# Fitting a two-helix minibinder to a Gaiella flavin reductase

A surface that mixes charged and oily side chains poses a chemical problem: a binder must cover the oily groups while compensating the charged ones for the water they lose. Here that surface belongs to a flavin reductase family protein from Gaiella sp., and the binder has 64 residues. All structures and binding effects below are predicted by computation, not measured at the bench.

Target sequence: MPIERQAFFDVMASFPSGVAIVTTTTADGVPRGLTTTAVCSVSADPPTVLVCVDLASRTLAALRERRSFAVNFIGEGRSELCLLFASKARDKFAHVSWTASDSGLPLLHDDALAWAECSTLEELVVGDHVLLVALVEAGGVRPELEPPLMYYRRSWGVWSPAHEDTEPEPVRIREREVSGRDLLWRGAEF

Starting binder: NEELEALEMELEELLEQLKEFQEYLDDLKKKGDNGPNFKIVKAAIEDLEEEIAETIEEMREVAQ

Predicted starting complex, target first:
Amino acid sequence: MPIERQAFFDVMASFPSGVAIVTTTTADGVPRGLTTTAVCSVSADPPTVLVCVDLASRTLAALRERRSFAVNFIGEGRSELCLLFASKARDKFAHVSWTASDSGLPLLHDDALAWAECSTLEELVVGDHVLLVALVEAGGVRPELEPPLMYYRRSWGVWSPAHEDTEPEPVRIREREVSGRDLLWRGAEF
Amino acid sequence: NEELEALEMELEELLEQLKEFQEYLDDLKKKGDNGPNFKIVKAAIEDLEEEIAETIEEMREVAQ
């Protein structure tokens, strides 16, 4: 017997993560995107990632048609941006800073710590999601040291290095800011 | 009616998302935050309100 659904969500919410926004375009060049925590580094040789996308996602058709996407790893202080891309709002890019990469993929350069431009190699439907296994063709990191946006037990957080003998920088964890929503599952689980 | 049930589920999700963004907007107002996050949340609310109106109209058409 599989685990109960709520128990499954509680278990998975206990795995802390960074937050990513996966971006692509329609055939007509219209940008699309979704927030996810379901990104995995699969292989270094060849450089391969996977992302999990909910079959109900409005971005999925564009992802399948274009067979390419960018993964934008989001910096601290941008939880509202990630909520927008996790929502069913249709015009997500209207008030968001983005630029097209050389291949035409939307990059969230002002908000991303790092990004990867990906070509889909394989698709695998598993239950209510599709796994997109992809080759990383290009990417970059911000040169300045910026902390990532963190997500843990349905709360937005900050990363802080351990400091045994020094007062740490104040840590801001936004407990219950995502009440009634499990953002862990939006891009991968919806 | 399966189509109507699907639209009802869609509407419930949109209303829940709208409520969440409205709570975030209220928090930003209390802080006096008028920066990029305020603009993002406000735009999301307006877009979701439009989506809700379209979904309700589609439900009326299906229910006829």
């Amino acid at each position: 017997m599989p685990i109960e659904r709520q128990a499954f969500f509680d278990v998975m919410a206990s795995f802390p993560s960074g937050v990513a926004i996966v971006t692509t375009t329609t055939a007509d060049g219209v940008p699309r995107g979704l927030t996810t925590t379901a990104v995995c580094s699969v292989s270094a040789d060849p450089p391969t990632v996977l992302v999990c996308v909910d079959l109900a996602s409005r971005t999925l058709a564009a992802l399948r048609e274009r067979r390419s996407f960018a993964v934008n790893f989001i910096g601290e202080g941008r939880s509202e941006l990630c909520l927008l891309f996790a929502s069913k709002a249709r015009d997500k890019f209207a008030h968001v800073s983005w630029t097209a990469s050389d291949s035409g993929l939307p990059l969230l350069h002002d908000d991303a710590l790092a990004w990867a431009e990906c070509s889909t190699l394989e698709e695998l439907v598993v239950g209510d999601h599709v796994l997109l296994v992809a080759l990383v063709e290009a990417g970059g990191v911000r040169p300045e040291l910026e902390p990532p946006l963190m997500y843990y037990r349905r709360s937005w957080g900050v990363w802080s290095p351990a400091h045994e003998d020094t007062e740490p920088e104040p840590v801001r964890i936004r407990e219950r800011e995502v009440s009634g929503r499990d953002l862990l599952w939006r891009g991968a689980e919806f | 009616n399966e189509e109507l049930e699907a639209l009802e589920m869609e509407l419930e999700e949109l209303l829940e998302q709208l409520k969440e963004f409205q709570e975030y907007l209220d928090d930003l107002k209390k802080k006096g935050d008028n920066g990029p996050n305020f603009k993002i949340v406000k735009a999301a609310i307006e877009d979701l309100e439009e989506e809700i109106a379209e979904t309700i109209e589609e439900m009326r058409e299906v229910a006829q």

Every mutation is in the binder, and each mutant is built on and compared with the current lead, the best design so far. That is initially the starting binder, which has no reliable placement on the target.

## Glu13Trp/Tyr24Leu/Asn37His

What does Glu13Trp/Tyr24Leu/Asn37His do? It is predicted to be harmful. The first helix trades an acid for a large ring and a phenol for an aliphatic group, while the second gains an imidazole. Neither version docks convincingly, so contacts cannot explain the decline.

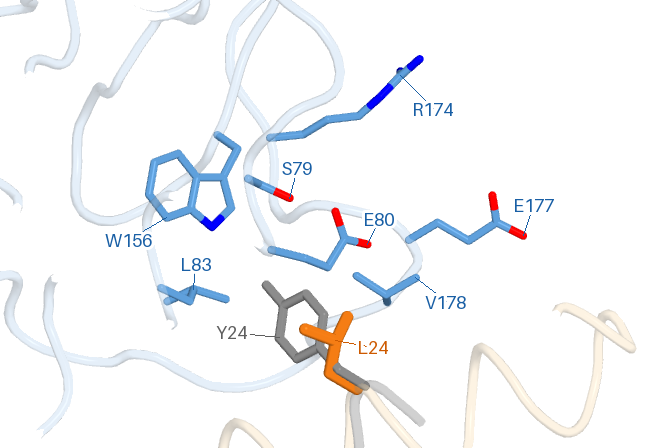
Tyr24Leu near target Ser79, Glu80 and Leu83, with the old side chain gray, the new one orange and target residues blue. In every panel, a dashed line is a polar contact in that particular model; the discussion ignores those that don't recur across predictions.

## Glu10Asp/Glu20His/Glu23Asp

How does Glu10Asp/Glu20His/Glu23Asp fare? The prediction is that it is damaging. Shortening two acids on the first helix and replacing another with histidine leaves the placement uncertain, with no dependable contacts to interpret.

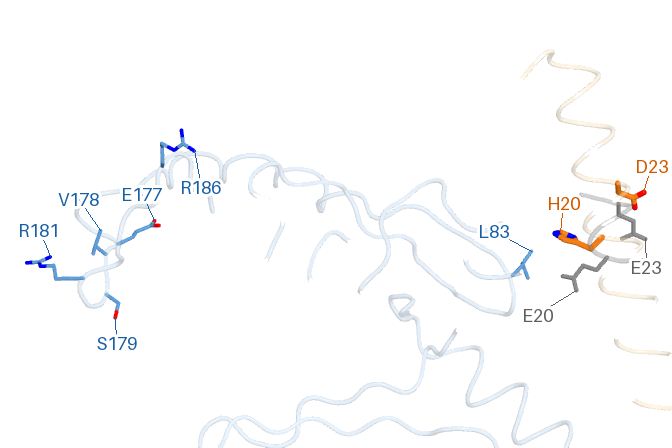
Glu20His and Glu23Asp with target Leu83, Glu177 and Arg181.

## Glu16Lys/Phe21Trp/Ile40Leu

What comes of Glu16Lys/Phe21Trp/Ile40Leu? This mutant is predicted to be harmful. It reverses a charge and enlarges a ring on the first helix, and moves a side-chain branch on the second. No trustworthy complex emerges to show why it does worse.

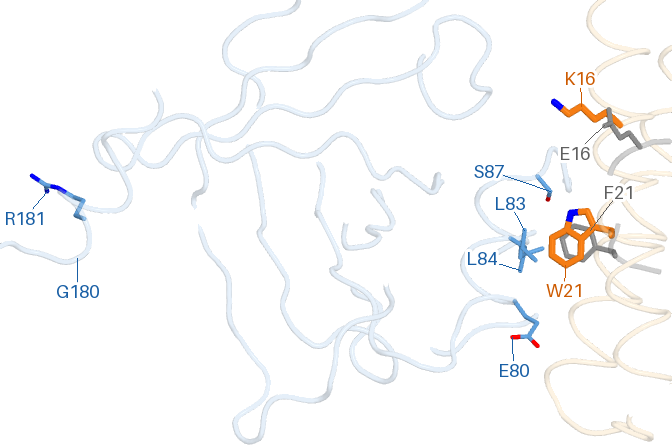
Phe21Trp and Glu16Lys with target Leu83, Leu84, Ser87 and Arg181.

## Leu14Arg/Ala43Leu/Glu51Phe

What is the effect of Leu14Arg/Ala43Leu/Glu51Phe? It is predicted to be damaging. A positive charge on the first helix and more hydrophobic bulk on the second still give no settled binding mode, so the cause is unclear. The starting binder remains the current lead.

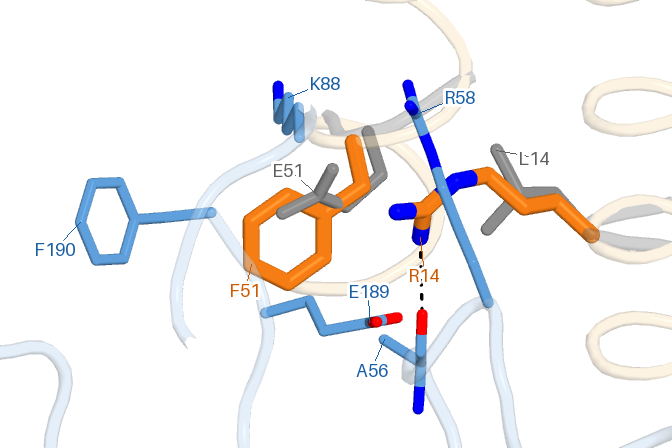
Glu51Phe and Leu14Arg with target Arg58 and Lys88, the old binder overlaid on the new pose.

## Tyr24Arg

What happens with Tyr24Arg? It is predicted to be strongly advantageous, and the mutant becomes the current lead. The binder now docks in a credible position. From the first helix, Arg24 forms a salt bridge with target Glu80, hydrogen-bonds to Ser79 and rests against Leu83.

As the only mutation, it earns the credit. Arginine probably suits this spot because its long stem can lie along a leucine while its positive tip reaches an acid and a hydroxyl. Neither tyrosine nor the leucine tried earlier supplies that charge.

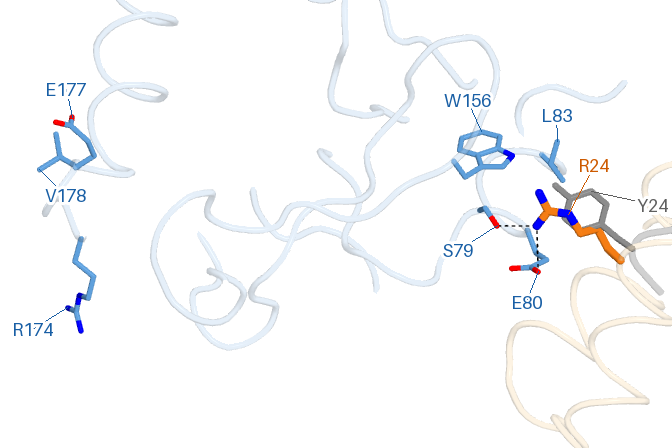
Tyr24Arg with target Ser79, Glu80 and Leu83.

## Glu20Ala/Glu51Lys/Glu54Arg

Where does Glu20Ala/Glu51Lys/Glu54Arg leave the design? It is predicted to be very harmful. On the second helix, Glu51 had paired with target Arg58 and Arg90, and Glu54 with Arg90; on the first, Glu20 had leaned on target Leu83. None of the replacements keeps a stable contact, and binder Asp47 loses its hydrogen bond to the backbone of target Asp91. Turning acids into bases opposite arginines is the likely problem, though the mutations are not separated.

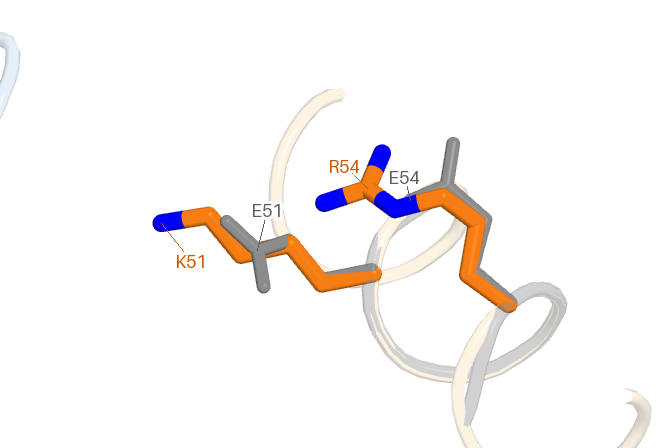
Glu51Lys and Glu54Arg, with the old binder overlaid on the new pose and no target residue near enough to draw.

## Lys39His/Ala44Phe/Glu51Trp

And what of Lys39His/Ala44Phe/Glu51Trp, all on the second helix? It is predicted to be severely damaging, and the binder no longer docks reliably. Lys39 had only grazed target His95, and Ala44 target Leu84. Tryptophan cannot replace Glu51's salt bridges to target Arg58 and Arg90, and phenylalanine may crowd a space that alanine fitted. Either could contribute.

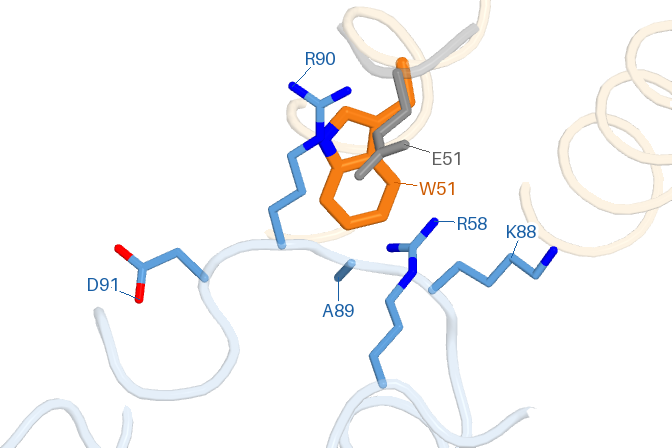
Glu51Trp with target Arg58, Lys88 and Arg90, the mutant overlaid on the earlier design's pose.

## Leu14Ile/Pro36Arg/Asn37Asp

How does the binder respond to Leu14Ile/Pro36Arg/Asn37Asp? The combination is predicted to be helpful, and all three mutations enter the current lead. Ile14 lies against target Lys88 as leucine did. Early in the second helix, where proline had no lasting contact, Arg36 forms a salt bridge with target Asp111, despite sitting near Arg78. Asp37 gives up asparagine's hydrogen bonds to target Glu80 and the Gly77 backbone, and puts a negative charge beside Glu80.

Elsewhere, binder Lys39 now meets target His95 and binder Leu48 meets target Lys88, while Glu13 loses its salt bridge to Lys88 and Ala43 its packing on His95. The new Arg36 pairing plausibly outweighs these costs, but it is not tested alone.

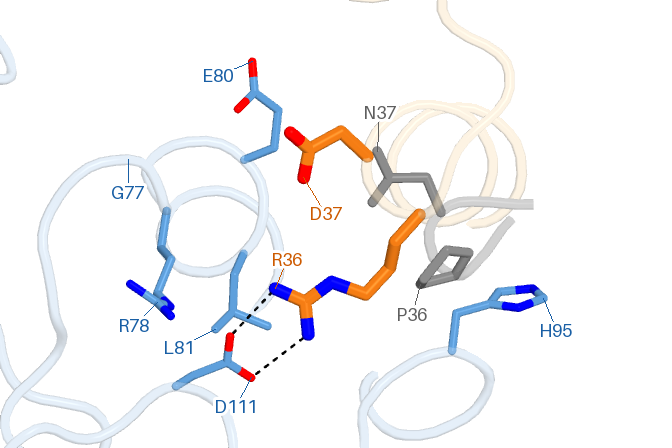
Asn37Asp and Pro36Arg with target Gly77, Arg78, Glu80 and Asp111.

## Glu10Asp/Glu20Asn/Glu23Arg

What follows from Glu10Asp/Glu20Asn/Glu23Arg? It is predicted to be harmless but no better, so the current lead stays. The shorter Asp10 loses the salt bridge to target Arg58, Asn20 only brushes target Leu83, and position 23 has no persistent partner either way. The close approach of binder Asp37 to target Glu80's charge also disappears. Unless that relief masks a loss, these first-helix contacts seem dispensable.

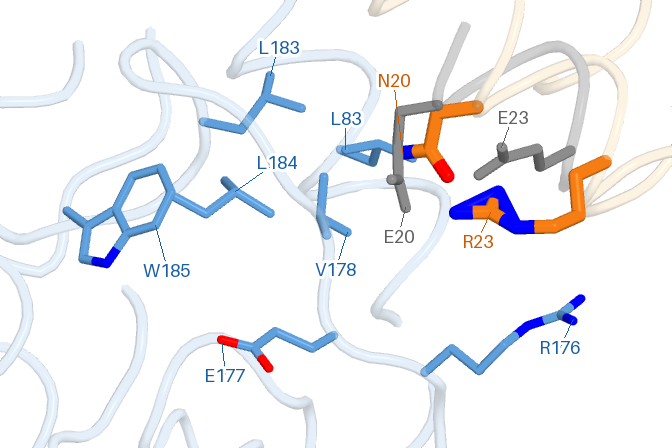
Glu20Asn and Glu23Arg with target Leu83, Glu177 and Leu184.

## Asp47Phe/Leu48Gln/Glu50Trp

What does Asp47Phe/Leu48Gln/Glu50Trp bring? A highly damaging effect is predicted. Asp47 had hydrogen-bonded to the target backbone at Arg90 and Asp91, whereas phenylalanine merely lies against Asp91. Gln48 only skims the loop where leucine packed on target Lys88. Trp50 gains contact with target Arg90, but binder Glu54 loses its salt bridge there. Added ring surface appears a poor exchange for polar bonds to this loop.

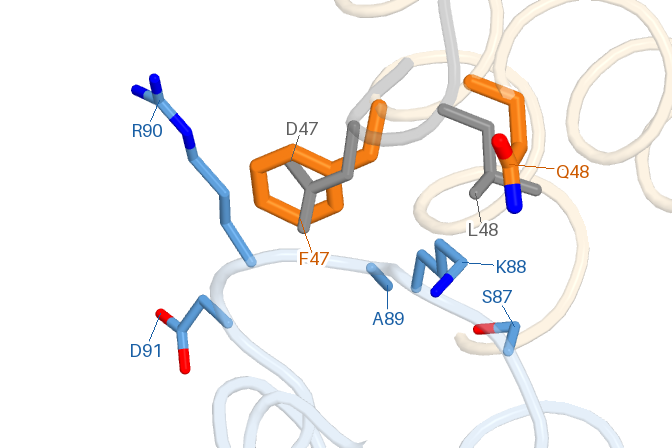
Asp47Phe and Leu48Gln with the target loop from Ser87 to Asp91.

## Glu16Ala/Glu23Lys/Asp37Asn

How does Glu16Ala/Glu23Lys/Asp37Asn compare? It is predicted to be tolerated, with no real gain, and is not kept. Positions 16 and 23 make no sustained target contact before or after. Restoring Asn37 replaces a like-charge pairing with a hydrogen bond to target Glu80. That looks better chemically, yet the outcome hardly moves, suggesting that Asp37 did not drive the earlier improvement.

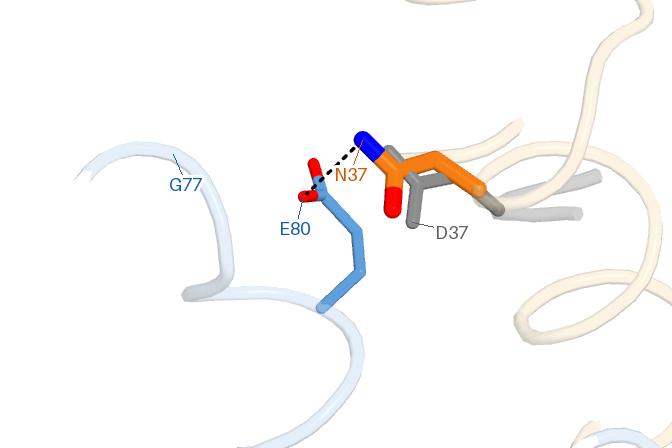
Asp37Asn with target Gly77 and Glu80.

## Ala43Gly/Glu50Met/Glu54Asp

What results from Ala43Gly/Glu50Met/Glu54Asp? This set is predicted to be advantageous and joins the current lead. Alanine had scarcely reached target His95, but Gly43 hydrogen-bonds to it through the backbone. Met50 packs against target Arg90 and makes a backbone hydrogen bond to it, where glutamate had no regular contact. Asp54 preserves the salt bridge to Arg90.

Binder Ile40 also gains packing on target Glu80 and Val96, and binder Asp47 a hydrogen bond to His95, although Lys39 leaves that histidine. Smaller side chains may let the second helix settle closer, but the credit belongs to the set.

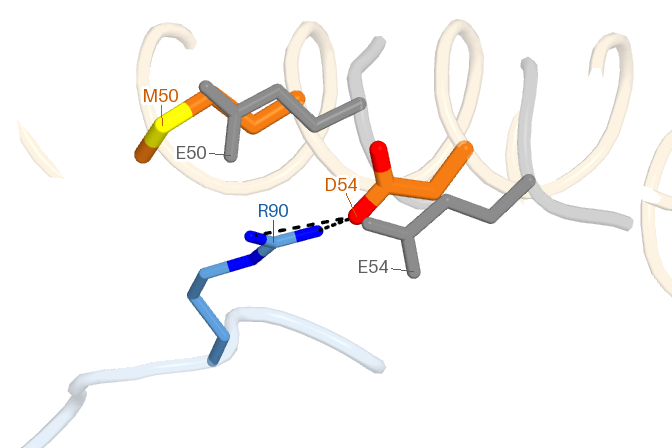
Glu54Asp and Glu50Met with target Arg90.

## Glu10Asp/Phe21Tyr/Asp54Trp

How does Glu10Asp/Phe21Tyr/Asp54Trp turn out? It is predicted to be very harmful. Phe21, on the first helix, had packed on target Leu83, Leu84 and Ser87. Tyrosine hydrogen-bonds to the backbone of both leucines but loses the packing on Leu84. Trp54 touches target Arg90 without the salt bridge, and Asp10 again lets go of Arg58.

Binder Arg24 also loses target Ser79, and binder Ile40 target Val96; new packing by binder Glu13 and Gln17 on target Lys88 does not compensate. Since Glu10Asp appeared in a tolerated mutant, the other mutations are likelier causes.

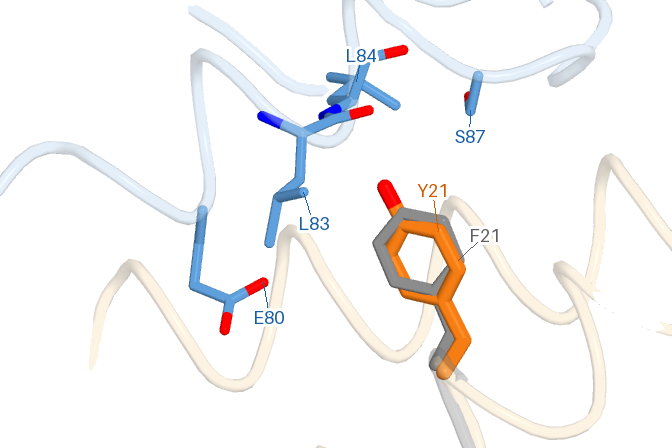
Phe21Tyr with target Leu83, Leu84 and Ser87, the old binder overlaid on the new pose.

## Glu10Gln/Gln17Trp/Phe21Leu

What does Glu10Gln/Gln17Trp/Phe21Leu do to the interface? The mutant is predicted to be strongly damaging. Neutral Gln10 hardly contacts target Arg58. Trp17 spreads over target Leu83, Ala86, Ser87 and Leu184 but forfeits glutamine's hydrogen bond to the Lys88 backbone. Leu21 just grazes Leu83, abandoning most of the patch phenylalanine covered. Binder Ile14 and Ile40 lose contacts too, suggesting that the altered shapes unseat both helices.

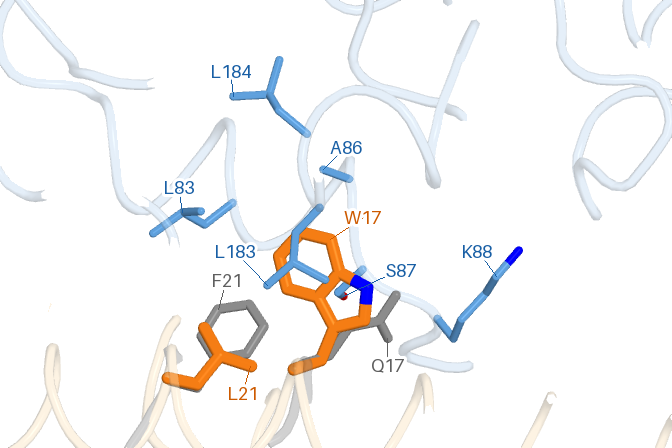
Gln17Trp and Phe21Leu with target Leu83, Ala86, Ser87 and Lys88, the old binder overlaid on the new pose.

## Glu20Thr/Phe21Met/Glu51Lys

What is the outcome of Glu20Thr/Phe21Met/Glu51Lys? It is predicted to be severely harmful. Thr20 keeps contact with target Leu83, as does Met21, but methionine misses Leu84 and Ser87. Lys51 packs on target Lys88, gives up the salt bridges to Arg58 and Arg90, and brings a positive charge near Arg58. Binder Glu10 loses its salt bridge and Gly43 its hydrogen bond. Repulsion and thinner packing probably both contribute.

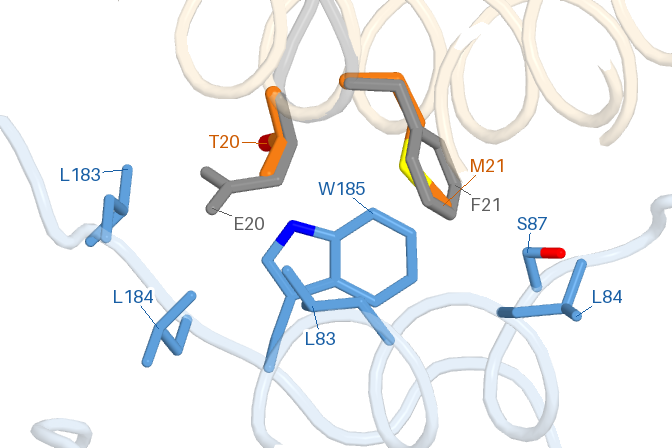
Phe21Met and Glu20Thr with target Leu83, Leu84 and Ser87, the old binder overlaid on the new pose.

## What this target wants from a binder

The best design carries Leu14Ile/Tyr24Arg/Pro36Arg/Asn37Asp/Ala43Gly/Glu50Met/Glu54Asp. It has a confidently modelled interface and is predicted to be far better than the start.

Final binder: NEELEALEMELEEILEQLKEFQERLDDLKKKGDNGRDFKIVKGAIEDLEMEIADTIEEMREVAQ

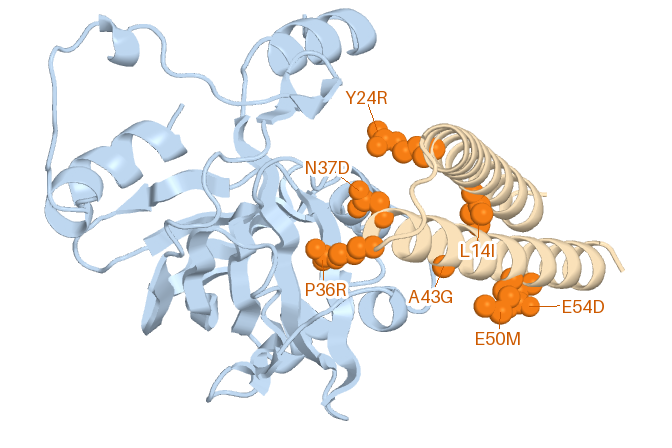
The final complex, with the target pale blue, the binder pale orange and side chains that differ from the start as orange spheres.

The predictions favor positive binder residues opposite the target's acids: above all Arg24 against Glu80, and less certainly Arg36 against Asp111. Beside these, they favor hydrophobic cover, with binder Phe21 on target Leu83 and Leu84, and binder Ile40 on target Leu81, Leu84 and Val96.

At the target's basic loop, they favor acids at binder positions 51 and 54 to meet Arg90, with Glu51 also reaching Arg58. Binder Gln17 and Asp47 supply hydrogen bonds to the loop's backbone, while Ile14, Leu48 and Met50 lie against its long side chains. A small residue at 43 appears to suit the approach to target His95. Binder positions 10, 16, 20, 23 and 37 look more forgiving.

The predictions argue against positive or aromatic residues at 51 and 54, bulky rings at 17, 44 and 47, and the replacements tried for Phe21. These cautions all come from combined mutations, so each is an inference.